Side-chain swaps in a nanobody against a cold-shock domain

The target was a CSD (cold-shock domain) containing protein, or one domain of it: MARTEGTVKWFNDEKGYGFITPDDGSPDLFVHFRAINGSGFKALKEGQRVEFEIEGGTKGPQATNVTPI

The starting binder was a 126-residue nanobody: QVQLQESGGGLVQAGGSLRLSCAASGSISNIIIEGWYRQAPGKEREFVAGIDTDDDTPYADSVKGRFTISRDNAKNTVYLQMNSLKPEDTAVYYCAVYSLPDDDDDNPTGAVYAYWGQGTQVTVSS

Predicted complex (target, then binder):
């Protein structure tokens, strides 16, 4: 699976969603906490570097398999 | 099945205004955020504006201060007021709702569900 790198634009850890800005200049991508790899409380911080896959098609644009890097 | 129906698109001169509407034919449980995406010819579909269940309203940087999203829960309708329109706003605008499934079964990618309308064309001429 192709992985993309980007930077968290913002993420609200109380609501569990936010947006990521991909490095390649693609539009900002929705991300939900369920898509974050890892254990425990899954959250991201503004400016955090991440690696992810881009989900498209009928599920619409969103980041999946998101890993902090 | 839930259907989303956009209306309000059309042709407008630069500096003008349009109001888009998105009516839902049914209910969606576990909504995360409702809103609008747009796609110009040859470009990827991009996020424009959203409204979540706490009425927080994120916007794309390119539309902040010009576009306003709102919701009328009694009519099950989301609106996008577009002011100070520019030719670069020309696109097909899609209503979208992102939601969690009712069942907490395994989801290996962690992706959420999305519902989409058919799109409405907005054309801004100079």
């Amino acid at each position: 699976m192709a992985r993309t790198e980007g930077t968290v634009k913002w993420f609200n850890d109380e609501k569990g969603y936010g947006f990521i800005t991909p490095d390649d200049g693609s539009p900002d991508l929705f991300v939900h906490f369920r898509a974050i790899n890892g254990s425990g409380f899954k959250a991201l911080k503004e400016g955090q570097r991440v690696e992810f896959e881009i989900e498209g098609g009928t599920k619409g644009p969103q980041a999946t398999n998101v890993t902090p890097i | 099945q839930v259907q989303l129906q956009e209306s309000g698109g059309g042709l407008v001169q630069a500096g003008g205004s349009l109001r888009l509407s998105c009516a839902a034919s049914g209910s969606i449980s576990n909504i995360i955020i409702e809103g609008w995406y747009r796609q110009a010819p040859g470009k990827e579909r991009e996020f424009v504006a959203g409204i979540d269940t706490d009425d927080d309203t994120p916007y794309a940087d390119s539309v902040k201060g010009r576009f306003t999203i709102s919701r009328d829960n009694a009519k099950n309708t989301v609106y996008l007021q577009m002011n100070s329109l520019k030719p670069e706003d020309t696109a097909v605008y899609y209503c979208a709702v992102y939601s969690l499934p009712d069942d907490d079964d395994d989801n290996p990618t962690g992706a959420v569900y999305a519902y989409w309308g058919q799109g409405t064309q907005v054309t801004v001429s100079s």

Residues are numbered sequentially along each chain, without an antibody scheme. Every structure here was computed, and every binding change reflects a model's prediction rather than a measurement.

The site centered on the target's aromatic strand residues Trp10, Tyr17, Phe19, Phe30 and His32. Around them lay its positively charged Lys9, Lys15, Arg34 and Lys59. All three binder CDRs and part of the framework touched this surface.

1. Relative to the starting design, p.Pro108Asp seemed to favor predicted complex formation. In the binder's CDR3, proline had made no steady contact, and aspartate only grazed target Asn65, while binder Tyr98 lost its packing on target Gln62. These contacts did not explain the gain, though a freer backbone or negative charge near a basic surface may have helped. The mutant became the running best.

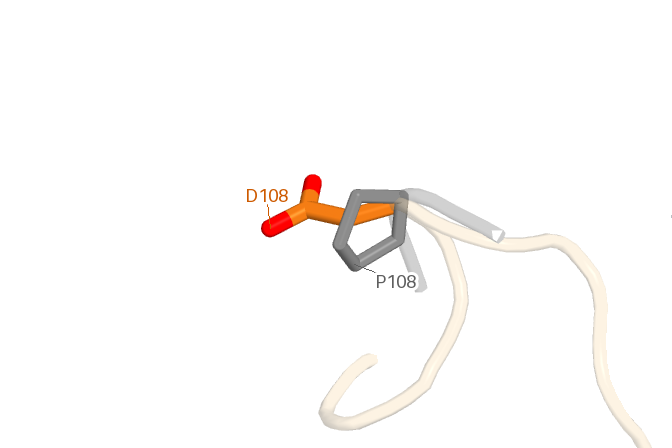
Close-up of p.Pro108Asp, with the old side chain gray and the new one orange; target residues, blue in the close-ups, are too distant to appear here. Each close-up shows one of several predicted models, with close polar atoms joined by dashes; a bond that most other predictions lack is treated as absent in the text.

2. The model suggested that p.Thr109Gly enhanced recognition of the target. The CDR3 threonine had only brushed target Ala35, Thr64 and Asn65, whereas glycine made a backbone-to-backbone hydrogen bond with Asn65. Binder Gly110 gained a backbone hydrogen bond to target Arg34, and binder Val112 now packed against that arginine. Removing the side chain probably let the loop settle closer. This swap was carried forward.

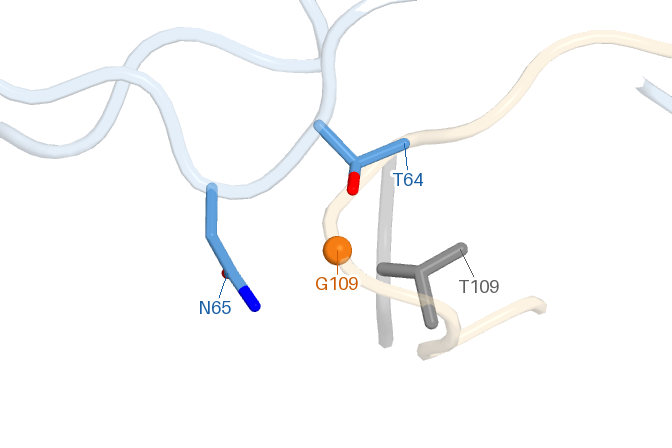
Close-up of p.Thr109Gly with target Thr64 and Asn65.

3. The computed effect of p.Ile33Leu+p.Pro58Thr+p.Tyr98Phe on binding was strongly unfavorable. Binder position 33 in CDR1 still packed on target Tyr17 and Phe30, and position 58 in CDR2 on target Trp10. In CDR3, Phe98 kept target Phe30 but lacked the hydroxyl that had bonded to the backbone of target Pro61. Binder Gly110 also lost its bond to target Arg34. These modest changes hardly explained so large a drop, and the mutant was set aside.

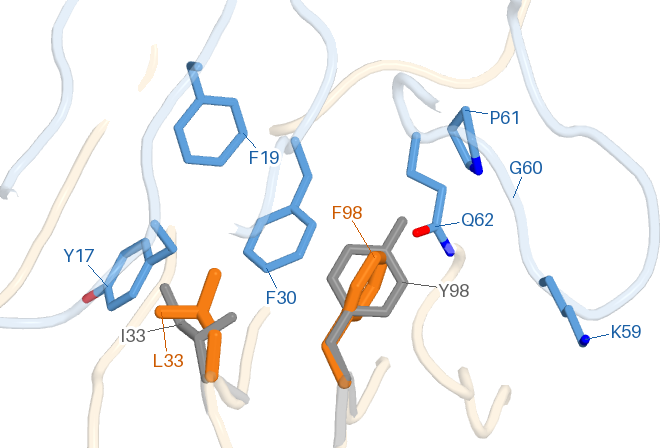
Close-up of p.Tyr98Phe and p.Ile33Leu, with target residues including Tyr17, Phe30 and Pro61.

4. With p.Pro101Glu+p.Gly109Asn+p.Ala111Asn, all in CDR3, the binder's predicted hold on the target loosened. Binder positions 101 and 111 gave up their contacts with target Arg34, and position 109 its backbone bond with target Asn65. Binder Asn111 packed on target Lys59 instead, while binder Asp106 lost a salt bridge to that lysine. The loop appeared to have shifted, though no single swap could be blamed. The running best stood.

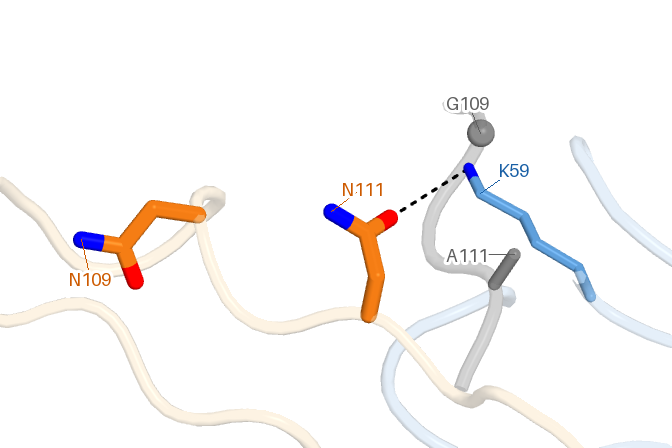
Close-up of p.Ala111Asn and p.Gly109Asn with target Lys59, the old binder laid onto the new pose.

5. Binding was modelled for p.Asp52Trp, which hurt it badly. The CDR2 aspartate had packed against target Lys15 and Tyr17, forming a salt bridge with the first and a hydrogen bond with the second. With tryptophan, the model could not place the binder reliably. A bulky, neutral ring presumably could not replace a compact carboxylate, and Asp52 stayed.

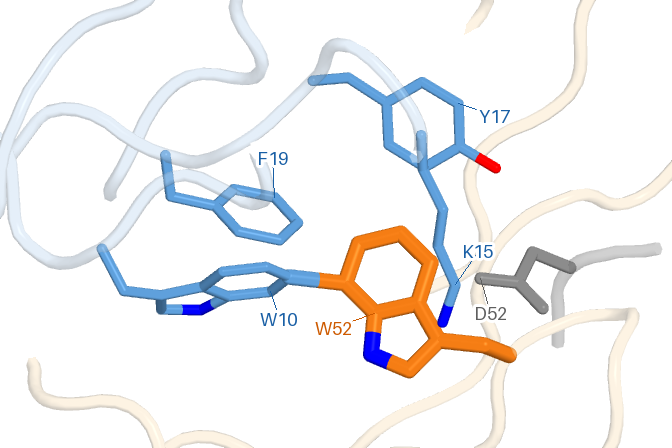
Close-up of p.Asp52Trp with target Trp10, Lys15, Tyr17 and Phe19.

6. From what the model said, p.Tyr98Ile likely had little effect on binding. Isoleucine kept this CDR3 position against target Phe30 but dropped the hydrogen bond to the backbone of target Pro61. Hydrophobic contact therefore seemed sufficient, without ring or hydroxyl. The running best kept its tyrosine.

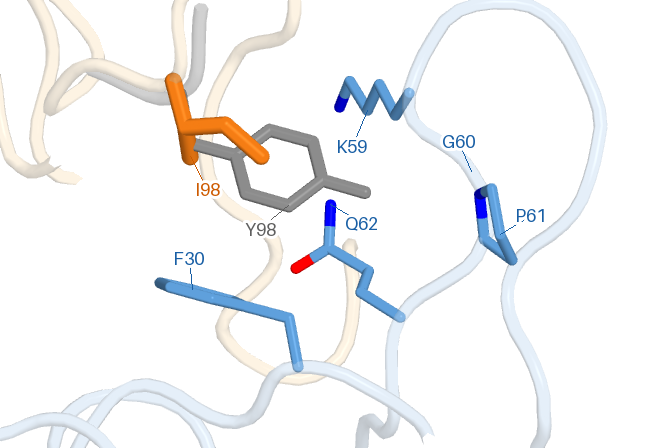
Close-up of p.Tyr98Ile, with target residues including Phe30 and Pro61.

7. Relative to the running best, p.Asp52Glu+p.Pro58Met+p.Tyr98Gly seemed to strongly disfavor predicted complex formation. No trustworthy pose emerged. The swaps lengthened the binder's acid at target Lys15, replaced its proline on target Trp10 and removed its side chain on target Phe30. Any of these could have been responsible, and none was kept.

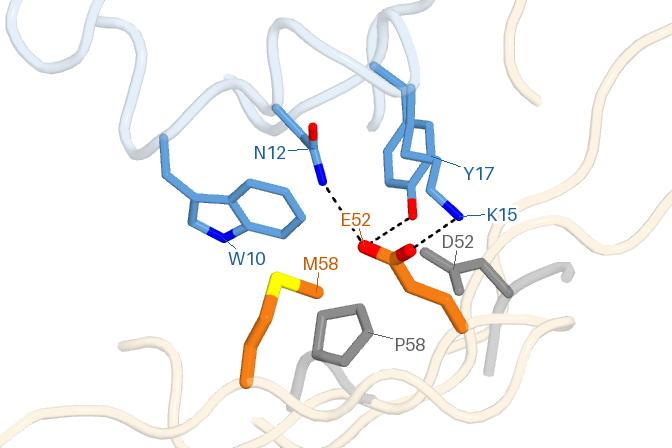
Close-up of p.Asp52Glu and p.Pro58Met with target Trp10, Asn12, Lys15 and Tyr17.

8. The model suggested that p.Asp52Lys severely hindered recognition of the target. Again the binder's position was uncertain. A positive charge in place of the CDR2 aspartate would forfeit the salt bridge and probably repel target Lys15. As with tryptophan, the short acid appeared hard to replace, and it remained.

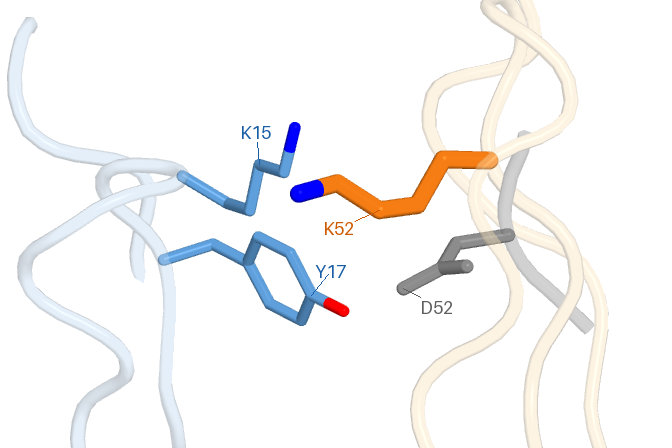
Close-up of p.Asp52Lys with target Lys15 and Tyr17.

9. The computed effect of p.Val112Tyr on binding was very unfavorable. The CDR3 valine had nestled among target Phe30, His32 and Arg34, with its backbone hydrogen-bonded to target Gln62. The mutant yielded no dependable pose, plausibly because tyrosine was too large for that space. Valine was retained.

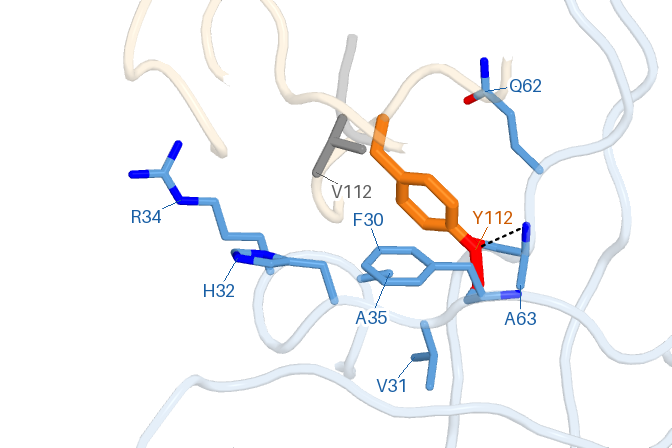
Close-up of p.Val112Tyr, with target residues including Phe30, His32, Arg34 and Gln62.

10. With p.Ile32Val, the binder's predicted hold was essentially unchanged. Although one carbon smaller, valine at this CDR1 position still packed on target Tyr17, Phe30 and His32. Binder Gly110 lost its bond to target Arg34 at no evident cost. Either branched hydrophobic side chain seemed to suit these rings, and isoleucine stayed.

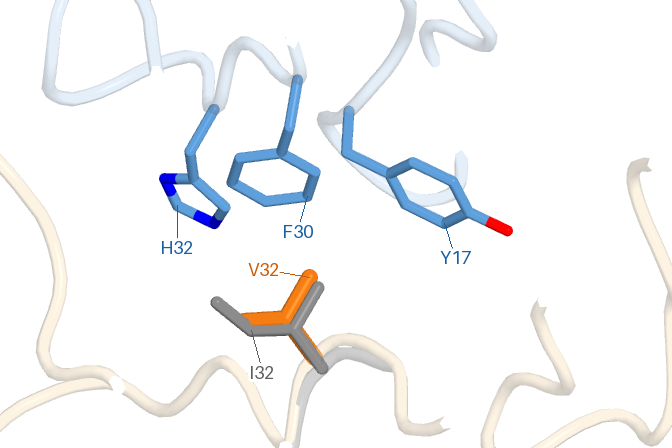
Close-up of p.Ile32Val with target Tyr17, Phe30 and His32.

11. Binding was modelled for p.Ile33Leu+p.Tyr98Phe+p.Tyr113Asp, which helped it. Binder Leu33 reached target Phe19 as well as Tyr17 and Phe30, and binder Phe98 kept target Phe30 without the bond to Pro61. In CDR3, Tyr113 had merely skimmed target Lys59, whereas aspartate formed a salt bridge with it. The first two swaps had also appeared in mutant 3, so the contrast suggested that Asp113 helped, that Thr58 had hurt, or both. All three swaps entered the running best.

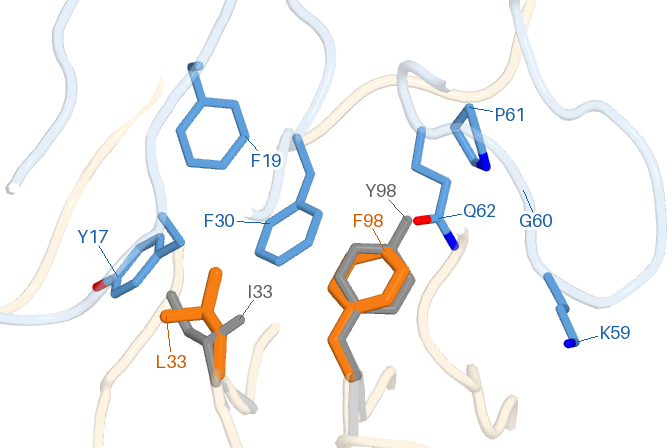
Close-up of p.Tyr98Phe and p.Ile33Leu, with target residues including Tyr17, Phe19, Phe30 and Pro61.

12. From what the model said, p.Asp54Asn likely made no real difference to binding. The CDR2 aspartate had formed a salt bridge with target Lys15, which neutral asparagine scarcely reached. Binder Asp52 and Asp56 also paired with that lysine, perhaps making this charge redundant. The swap was not adopted.

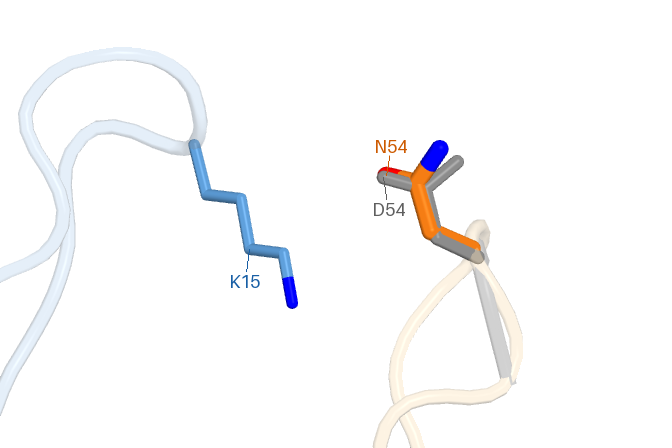
Close-up of p.Asp54Asn with target Lys15.

13. Relative to the running best, p.Leu100Gly seemed to leave predicted complex formation about the same. The CDR3 leucine had rested on target His32, and glycine made no lasting contact. That packing apparently contributed little, or its loss was offset. Leucine remained.

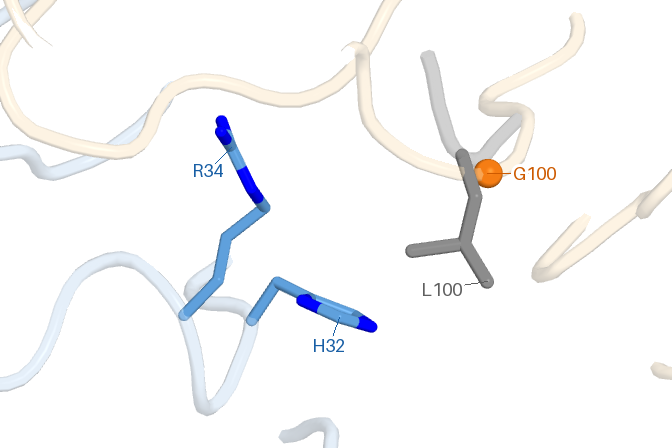
Close-up of p.Leu100Gly with target His32 and Arg34.

14. The model suggested that p.Ile32Tyr+p.Leu33Pro+p.Asp52Ile greatly hindered recognition of the target. Binder Tyr32 gained a hydrogen bond to target His32, but both CDR1 positions left target Phe30, and Pro33 also left target Phe19. Binder Ile52 packed on target Trp10, Lys15 and Tyr17 without aspartate's polar bonds, and binder Asp54 and Asp56 lost their salt bridges to that lysine. Weaker central packing and lost charge pairing could both have mattered. The running best stood.

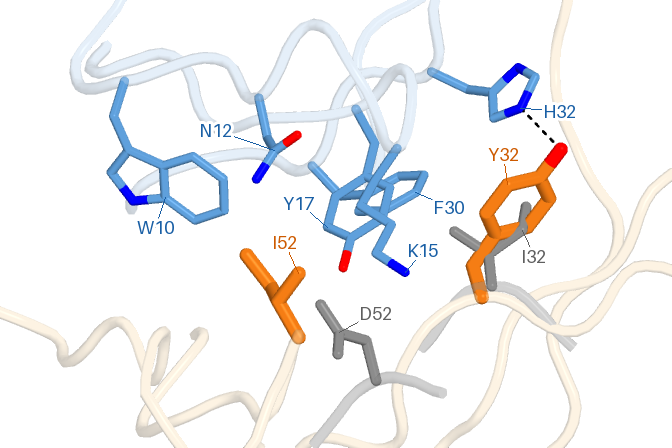
Close-up of p.Asp52Ile and p.Ile32Tyr, with target residues including Trp10, Lys15, Tyr17, Phe30 and His32.

15. The computed effect of p.Leu100Asn+p.Gly110Trp+p.Ala114Asn, all in CDR3, was sharply unfavorable to binding. Binder Asn100 only grazed target His32 and Arg34, while Trp110 lost glycine's backbone bond to that arginine. Binder Asn114 gained a bond to the backbone of target Gly60, but binder Asp108 lost a salt bridge it had acquired with target Lys59. Because position 100 had tolerated glycine, a loop displaced by tryptophan was a plausible but unproven cause. The mutant was dropped.

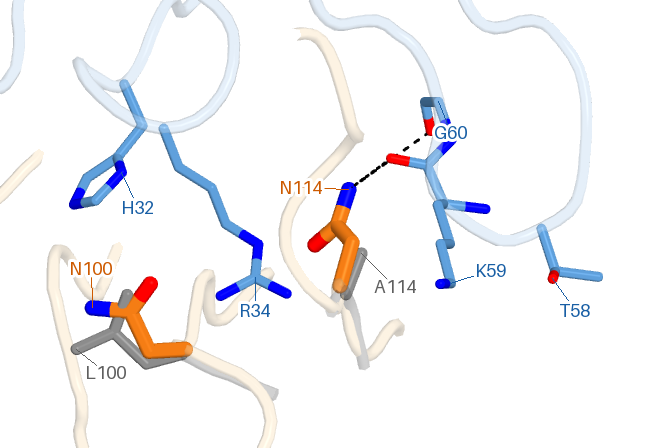
Close-up of p.Ala114Asn and p.Leu100Asn, with target residues including His32, Arg34, Lys59 and Gly60.

16. With p.Leu33Trp+p.Gly109Leu+p.Ala111Gln, the binder's predicted hold loosened greatly. Binder Trp33 touched the same target rings as leucine, but binder Ile32 lost target Tyr17 and binder Val112 lost target Phe30. In CDR3, Leu109 no longer bonded to target Asn65, and Gln111 traded target Arg34 for Lys59. Added bulk may have disturbed both loops, and none of the swaps was kept.

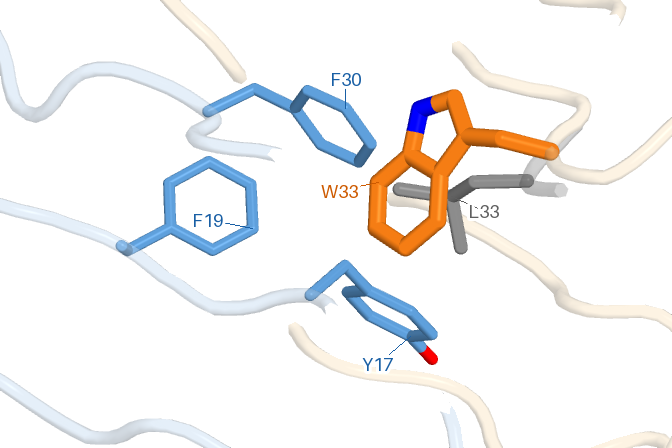
Close-up of p.Leu33Trp with target Tyr17, Phe19 and Phe30.

17. Binding was modelled for p.Asp103Glu, which neither clearly helped nor hurt it. The CDR3 aspartate had lain at the edge of target Arg34, and glutamate found no stable partner. Preserving the charge at so peripheral a position probably changed little. Aspartate stayed.

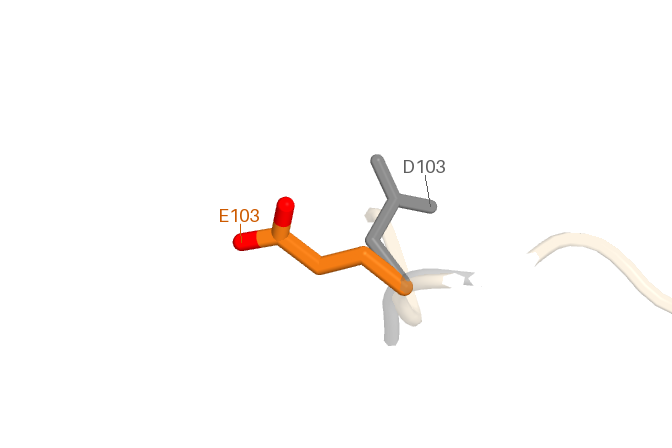
Close-up of p.Asp103Glu, with no target residue near enough to be drawn.

18. From what the model said, p.Ile32Asp+p.Gly109Lys+p.Asp113Asn likely diminished binding considerably. Binder Asp32 hydrogen-bonded to target His32 but abandoned isoleucine's packing on the aromatic patch. Binder Lys109 kept the backbone bond with target Asn65 and added a salt bridge to target Glu53, while binder Asn113 lost the bridge to target Lys59. The new polar contacts apparently could not repay the losses, and the running best was unchanged.

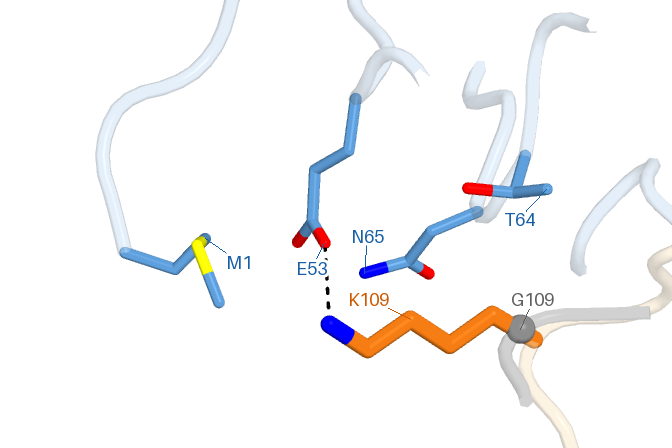
Close-up of p.Gly109Lys with target Met1, Glu53, Thr64 and Asn65.

19. Relative to the running best, p.Phe98Leu seemed to leave predicted complex formation largely unaffected. Leucine in this CDR3 position still packed on target Phe30, while target Phe19 exchanged contact with binder Leu33 for binder Pro58. As with isoleucine, a sizeable hydrophobic side chain appeared to be enough. Phenylalanine was retained.

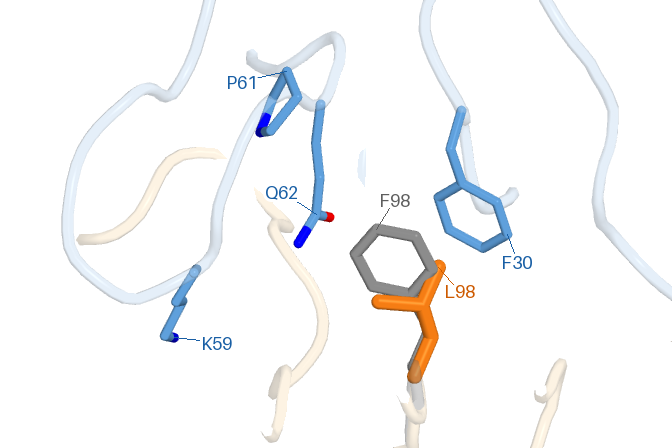
Close-up of p.Phe98Leu with target Phe30, Lys59, Pro61 and Gln62.

The overall best was mutant 11, carrying p.Ile33Leu+p.Tyr98Phe+p.Pro108Asp+p.Thr109Gly+p.Tyr113Asp. It had a confidently modelled interface and was predicted to bind far better than the start.

Its sequence was: QVQLQESGGGLVQAGGSLRLSCAASGSISNIILEGWYRQAPGKEREFVAGIDTDDDTPYADSVKGRFTISRDNAKNTVYLQMNSLKPEDTAVYYCAVFSLPDDDDDNDGGAVDAYWGQGTQVTVSS

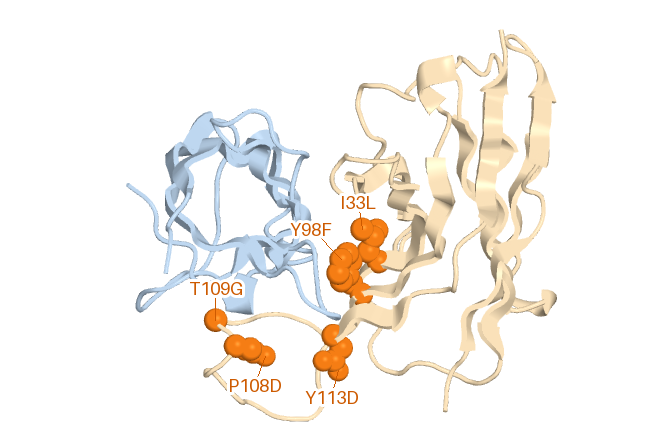
The whole final complex, with the target pale blue, the binder pale orange and the side chains that differ from the start as orange spheres.

So what did this target want? At its aromatic center, the predictions favored hydrophobic binder side chains of moderate size: isoleucine or valine at 32, leucine at 33 in the best combination, and valine at 112. Binder position 98 accepted aromatic or aliphatic residues against target Phe30. Binder Pro58 lay on target Trp10, and framework Phe47, Tyr37 and Trp116 covered target Phe19 and Pro61, although none of these was swapped alone.

Around the rim, the predictions favored acids facing the target's lysines, above all binder Asp52 at target Lys15. In the best design, binder Asp108 and Asp113 also paired with target Lys59. A small, flexible binder stretch from Gly109 through Ala111 seemed to suit backbone bonding with target Asn65 and Arg34, while binder positions 54, 100 and 103 tolerated the single swaps tried.

The predictions argued most clearly against a bulky or positive residue at binder position 52 and a large ring at 112. Less certainly, because those swaps came in groups, they also argued against replacing Pro58, putting a charge at 32 or enlarging positions 109 to 111.